A tyrosine flanked by methionines, serines and leucines marks the helical face of Pseudomonadota cytochrome c studied here, with aspartates and an arginine lying alongside. All structures come from a model, and every effect on binding is predicted from them, not measured.

The target's sequence: MSRILRNTLLAITAANALAIAPLAVSHLDDKQMMQSYRQSYLALLGLNFGPMVAMVKGEIPWDQERLEAFAEDLDTLMDVDFLRGFPPGSERGTTRAKPEIWDNKDDFANKFADLQKAVESLEDAAETGDREAIAREVAATGDACKACHDDYKSKDYLY

The starting binder, a 67-residue minibinder: GLSKKEILKIAIKAIKTIIKILKKMDKKEEKSPDNSERAKRARRRIRKIIRKLKRILKRLKKELAAA

Predicted complex (target, then binder):
Amino acid sequence: MSRILRNTLLAITAANALAIAPLAVSHLDDKQMMQSYRQSYLALLGLNFGPMVAMVKGEIPWDQERLEAFAEDLDTLMDVDFLRGFPPGSERGTTRAKPEIWDNKDDFANKFADLQKAVESLEDAAETGDREAIAREVAATGDACKACHDDYKSKDYLY
Amino acid sequence: GLSKKEILKIAIKAIKTIIKILKKMDKKEEKSPDNSERAKRARRRIRKIIRKLKRILKRLKKELAAA
Repeated sequence: MSRILRNTLLAITAANALAIAPLAVSHLDDKQMMQSYRQSYLALLGLNFGPMVAMVKGEIPWDQERLEAFAEDLDTLMDVDFLRGFPPGSERGTTRAKPEIWDNKDDFANKFADLQKAVESLEDAAETGDREAIAREVAATGDACKACHDDYKSKDYLY
Repeated sequence: GLSKKEILKIAIKAIKTIIKILKKMDKKEEKSPDNSERAKRARRRIRKIIRKLKRILKRLKKELAAA
């Protein structure tokens, strides 16, 4: 159980933490500022969502106060302009973002809006303390993440 | 694997990066000659988000110090 929890959290958010930190410092410039922005944003999403998934799966103990804090933080992150991290020219450099994003901006924005709606529902469910409702909304939020990743996230860095 | 301390450090670094970039955007917006109500609302929204992220950052730093 503890190895599974650790591996799940690492796979979602921290799998590349040690490798990312040195590379981020060595690659930061004006053109890579937006790559850093969106990579930092996605790391925060994973660090807040991952523990909620682990609680729903029974991989870590359910902690209602922590779950509500994670959900509130996710909702706050939905107010951040994520799409601003994808200006023209930022498809290059150290990134896992597929270049198709820049040719399909409306679809990409729609998928992010779907995520925003899913996170709003998840926060509402989290406030109720209803574990079954929370599990359903965690699954729906995960589906929204996957929908974007399937089309727009590379398996490996594309530079 | 990563300890709780290491995970908190990653989260703190990530949120500091976002706040830094949002502050740069706010400074660019402040220097803009556009004074429309839409532009004023956009600047207020950025500052509100920065304040919310700073509250999260403060909480994460307290958790790191306690870990």

The binder's first helix lies along the target's Met33, Tyr37, Ser40 and Leu44, while its second meets Asp73, Thr76, Asp79 and Val80. Each trial makes swaps in the parent, the best design so far, and is compared with it.

What does Leu53Lys do in the binder's second helix? Predicted binding is reduced. Leu53 grazes the target's Thr76, Leu77 and Val80, and with lysine the model cannot place the binder reliably. A charge probably fits poorly against this largely nonpolar patch.

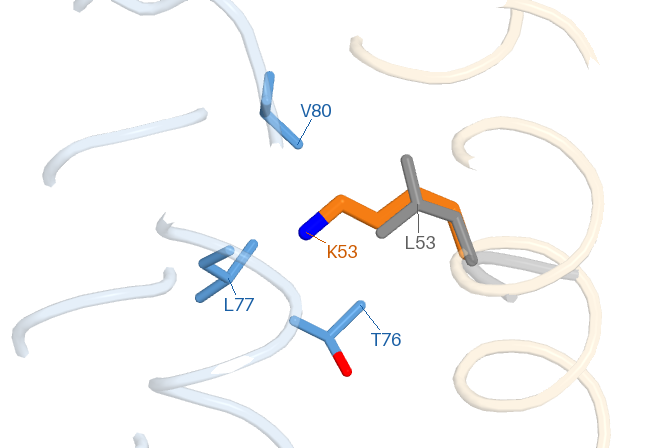
Leu53Lys laid onto the parent's pose near the target's Thr76, Leu77 and Val80, with the old side chain gray, the new one orange and target residues blue. These views use one predicted model apiece and draw its polar contacts as dashes; the text counts only contacts that most of the models share.

How do Leu2Phe, Leu22Val, Met25Trp and Arg59Tyr fare together? They come out behind in the prediction, without a dependable pose. In the parent, Leu2 has no steady contact, Leu22 brushes the target's Tyr37, Met25 rests on its Arg84, and Arg59 forms a salt bridge with its Asp73. Tyrosine cannot supply that charge pairing, though no single swap can be blamed.

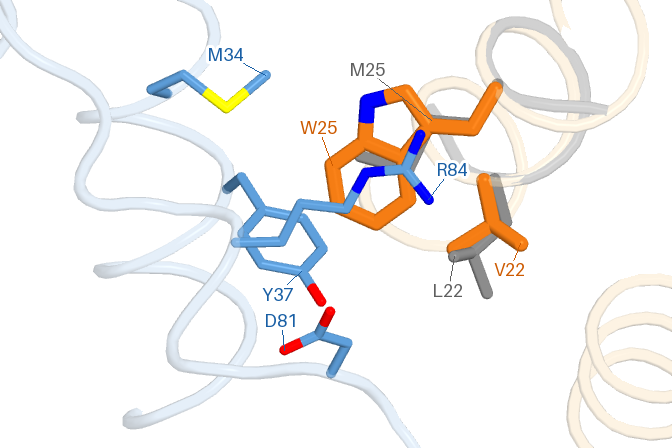
Met25Trp and Leu22Val with the target's Met34, Tyr37, Asp81 and Arg84.

What about Ala11Glu with Ile56Val? This pair reduces predicted binding and leaves the pose uncertain. Ala11 lightly touches the target's Leu44 and Leu47, unpromising neighbours for a carboxylate. Ile56 sits against the target's Asp73 and Thr76, where valine would have less reach. Either swap could be responsible.

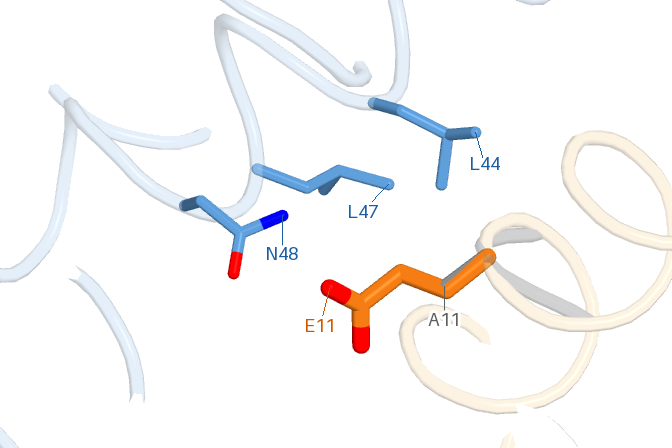
Ala11Glu laid onto the parent's pose near the target's Leu44, Leu47 and Asn48.

What follows from Ala14Val, Lys24Arg, Met25Arg and Arg59His? Predicted binding is greatly reduced, and no convincing complex emerges. Ala14 nestles against the target's Ser40 and Leu44, and Lys24 skims its Met33. Branching at position 14, a positive charge facing the target's Arg84 and a weakened pairing with its Asp73 are all plausible costs.

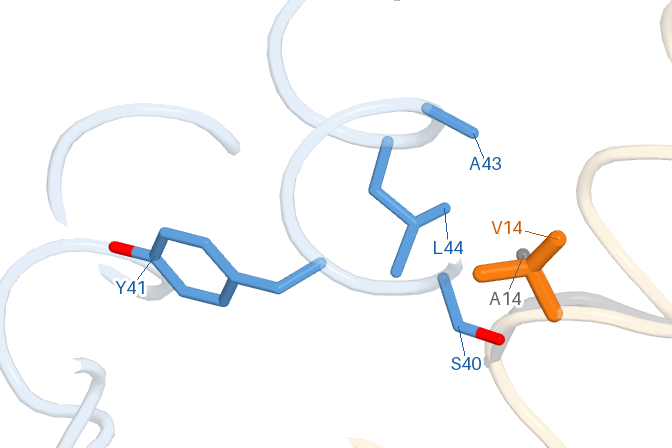
Ala14Val laid onto the parent's pose near the target's Ser40, Tyr41, Ala43 and Leu44.

How does the binder respond to Leu2Phe, Thr17Leu, Ile18Glu and Ile49Val? It falls behind in the prediction, with its placement unresolved. The parent's Thr17 lies on the target's Ser36 and Ser40, Ile18 on Ser40 and Tyr41, and Ile49 on Asp79 and Val80. Burying glutamate at position 18 is a likely penalty, but this trial cannot separate it from the rest.

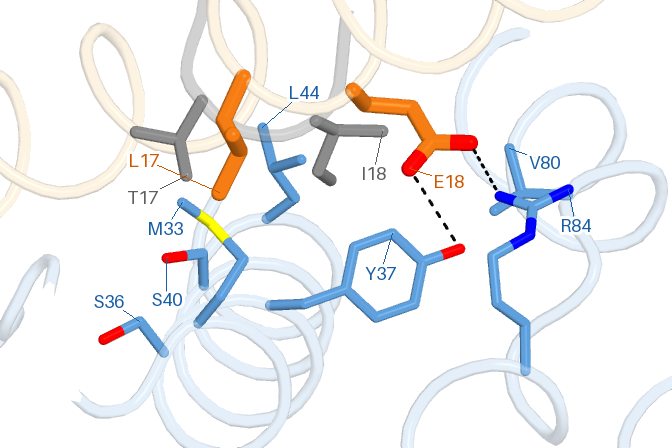
Ile18Glu and Thr17Leu with the target's Ser36, Tyr37, Ser40 and Leu44.

And Ile18Arg, Lys24Gly, Leu53Asn and Arg59Ile? The variant comes out far behind, and the model settles on no pose. Two nonpolar side chains facing the target's Tyr41 and Leu77 turn polar, the partner for its Asp73 goes, and glycine may loosen the binder's first helix. Several of these costs may add up.

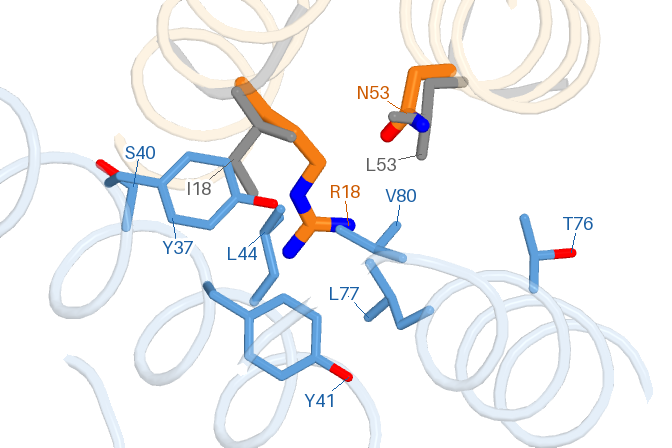
Ile18Arg and Leu53Asn laid onto the parent's pose near the target's Tyr37, Tyr41, Leu77 and Val80.

What happens with Arg59Leu alone? Predicted binding is reduced, and the docking becomes unreliable. Leucine suits a helix but cannot pair with the target's Asp73. This suggests that the salt bridge matters, in keeping with the earlier trials that put tyrosine, histidine or isoleucine here.

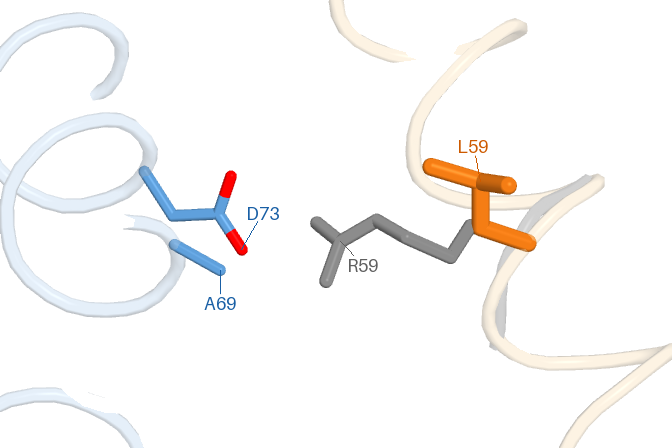
Arg59Leu laid onto the parent's pose near the target's Ala69 and Asp73.

What is the effect of Ile15Glu? It comes out behind in the prediction. The binder's Ile15 leans on the target's Leu44, whereas the glutamate variant has no trustworthy pose. A carboxylate would probably give up water there and get little in return.

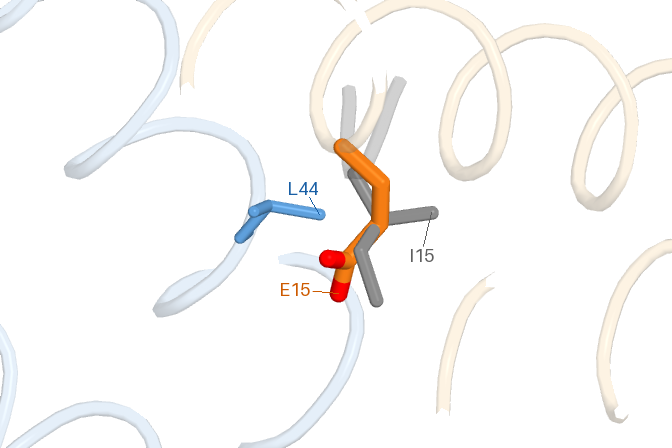
Ile15Glu beside the target's Leu44.

What does Ala42Glu do in the second helix? Predicted binding is greatly improved. Alanine makes no steady target contact, but glutamate reaches the target's Arg84 to form a salt bridge. The binder's Arg45 also gains a hydrogen bond to the backbone of the target's Asp79. These polar links plausibly help seat the helix, and the variant becomes the parent.

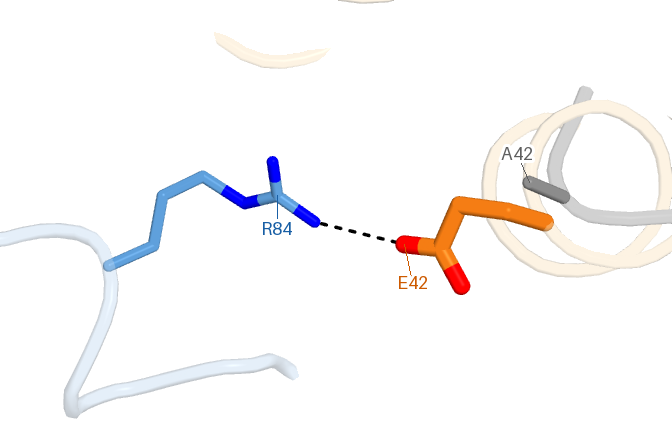
Ala42Glu beside the target's Arg84.

How does Leu22Ile compare? It comes out ahead in the prediction and is carried forward. Leucine brushes only the target's Tyr37, while isoleucine, branching nearer the backbone, also brushes Val80. Yet the binder's Glu42 loses its salt bridge to the target's Arg84, so the contacts do not fully explain the gain.

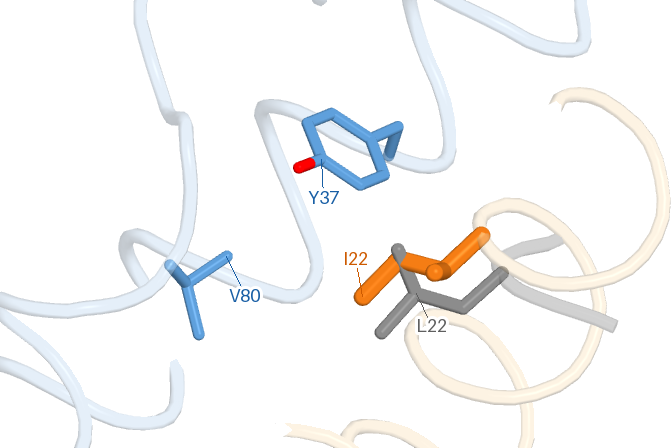
Leu22Ile with the target's Tyr37 and Val80.

What comes of Lys13Asn with Ala14Gln? Predicted binding is essentially unchanged, so the parent stays. Gln14 keeps alanine's contacts with the target's Ser40 and Leu44, adds Ala43, and hydrogen-bonds to Ser40. Meanwhile, position 13 leaves the target's His27, and the binder's Lys20 loses a salt bridge to the target's Asp30. Gains and losses may cancel.

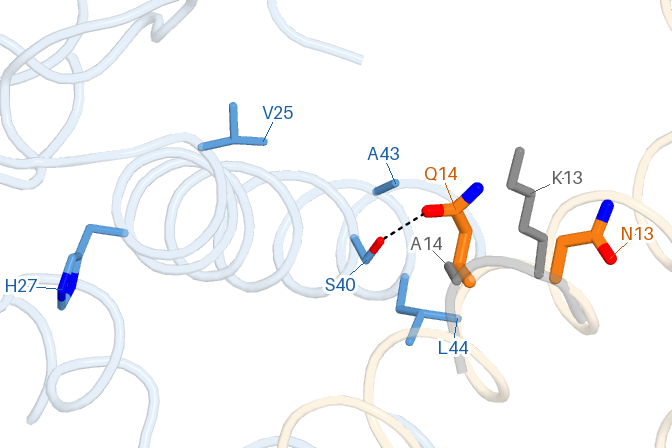
Ala14Gln and Lys13Asn with the target's His27, Ser40, Ala43 and Leu44.

What do Ala11Met and Met25Trp do as a pair? They improve predicted binding, and both are kept. Met11 sits firmly on the target's Leu44 and Leu47, which alanine only skims. Trp25 covers the same target residues that methionine does in this parent, Met34, Tyr37 and Arg84, and the binder's Ile18 gains contact with Tyr37. Fuller nonpolar packing is a reasonable explanation, though neither swap has sole credit. Trp25 also appeared in an earlier losing group, so its setting seems to matter.

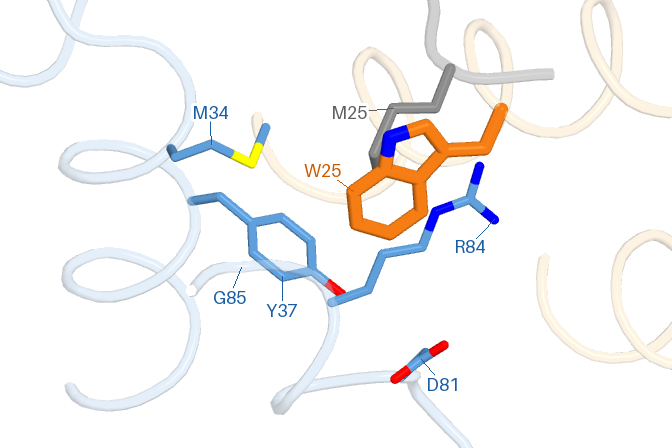
Met25Trp with the target's Met34, Tyr37, Asp81 and Arg84.

Where do Ile7Pro, Ala14Lys, Ile56Val and Arg59Tyr lead? The variant lands far behind in the prediction, with no credible pose. Proline may disrupt the first helix where Ile7 grazes the target's Leu47, and lysine brings a charge up to its Leu44. The other swaps shorten the side chain on the target's Thr76 and remove the partner for its Asp73.

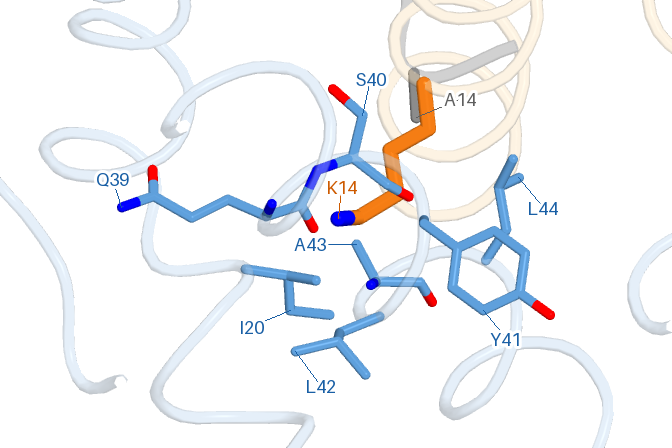
Ala14Lys laid onto the parent's pose near the target's Ser40, Tyr41, Ala43 and Leu44.

What about Lys13Asn with Lys24Glu? The prediction is about level, and the parent is retained. Lys13's light contacts with the target's Val25 and Ser26 disappear, as does Lys24's contact with its Met33. The binder's Lys20 again parts from the target's Asp30. These peripheral contacts appear to contribute little.

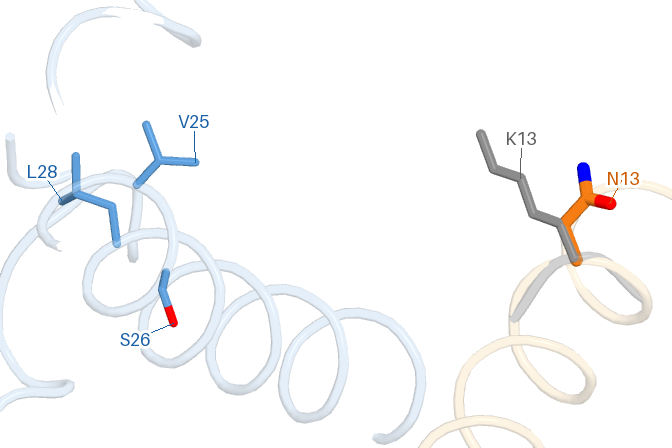
Lys13Asn with the target's Val25, Ser26 and Leu28.

How do Ile7Ser, Lys13Gln, Ile18Val and Ile21Val fare? Predicted binding is improved, making this the new parent. Val18 keeps isoleucine's contacts with the target's Tyr37, Ser40 and Tyr41, and Val21 keeps those with Met33, Met34 and Tyr37. Ser7 still grazes the target's Leu47, Gln13 has no steady contact, and the binder's Lys20 loses its bridge to the target's Asp30. Smaller side chains might let the helix settle more comfortably, but the contacts show no clear cause.

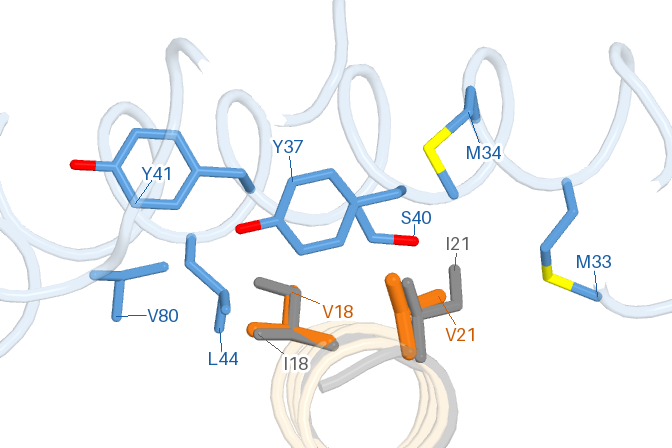
Ile18Val and Ile21Val, with the old binder laid onto the new pose, near the target's Met33, Met34, Tyr37, Ser40 and Tyr41.

What does Ile15Leu do? It leaves predicted binding about the same and is not adopted. Leucine rests on the target's Leu44 just as isoleucine does. Taken with the glutamate trial, this suggests that nonpolar character matters more here than exact shape.

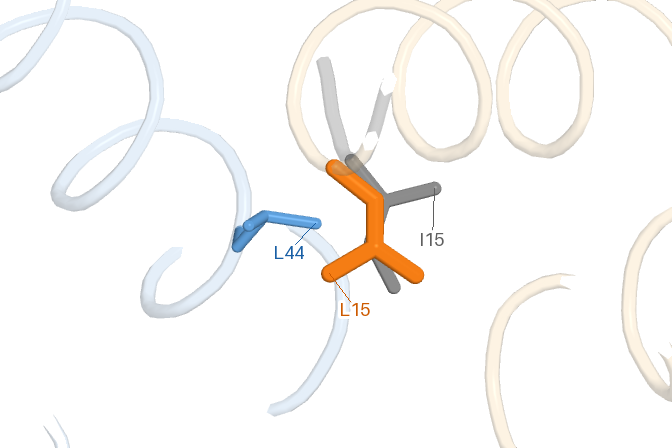
Ile15Leu beside the target's Leu44.

And Lys40Gln, in the binder's second helix? The prediction hardly moves, so the parent stands. Neither side chain makes steady contact with the target. The binder's Lys28 comes close to the like-charged Arg84 of the target, with no evident net cost.

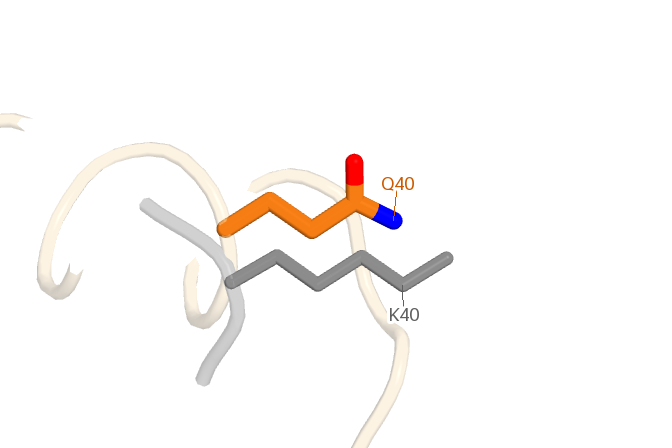
Lys40Gln, with no target residue close enough to be drawn.

Which design is best overall? It carries Ile7Ser, Ala11Met, Lys13Gln, Ile18Val, Ile21Val, Leu22Ile, Met25Trp and Ala42Glu. It comes out far ahead of the start in the prediction, with a confidently modelled interface.

Its sequence: GLSKKESLKIMIQAIKTVIKVIKKWDKKEEKSPDNSERAKRERRRIRKIIRKLKRILKRLKKELAAA

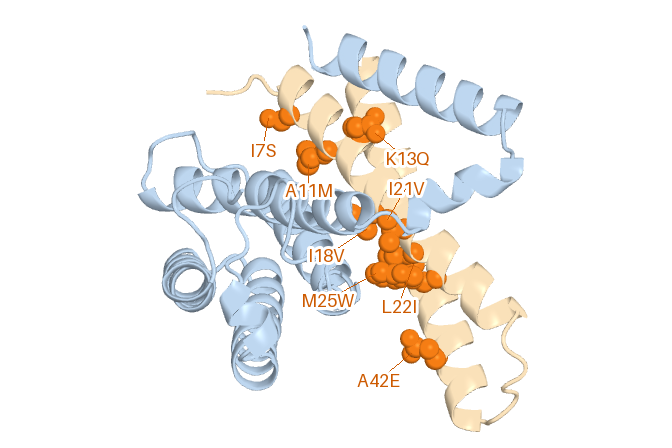
The whole final complex, with the target pale blue, the binder pale orange and side chains that differ from the start as orange spheres.

What, then, does this target want from a binder? The predictions favor a mostly nonpolar stripe along the first helix. The binder's Ile10, Met11, Ala14 and Ile15 cover the target's Leu44 and Leu47, with leucine serving equally at position 15. Thr17 lies on the target's serines, compact Val18 and Val21 meet its Tyr37, and the broad ring of Trp25 spans its Met34, Tyr37 and Arg84. The binder's Ile22 and Leu53 share the target's Val80.

On the second helix, the predictions favor Ile49 and Ile56 for packing, with positive charges at Lys52 and Arg59 to meet the target's Asp79 and Asp73. Glutamate is favored at binder position 42, although its salt bridge does not persist in the final model. Binder positions 13, 24 and 40 appear tolerant. The clearest things to avoid are glutamate at 15, lysine at 53 and loss of the arginine at 59. Charges at 11, 14 and 18 also look unfavorable, but were tried only alongside other swaps.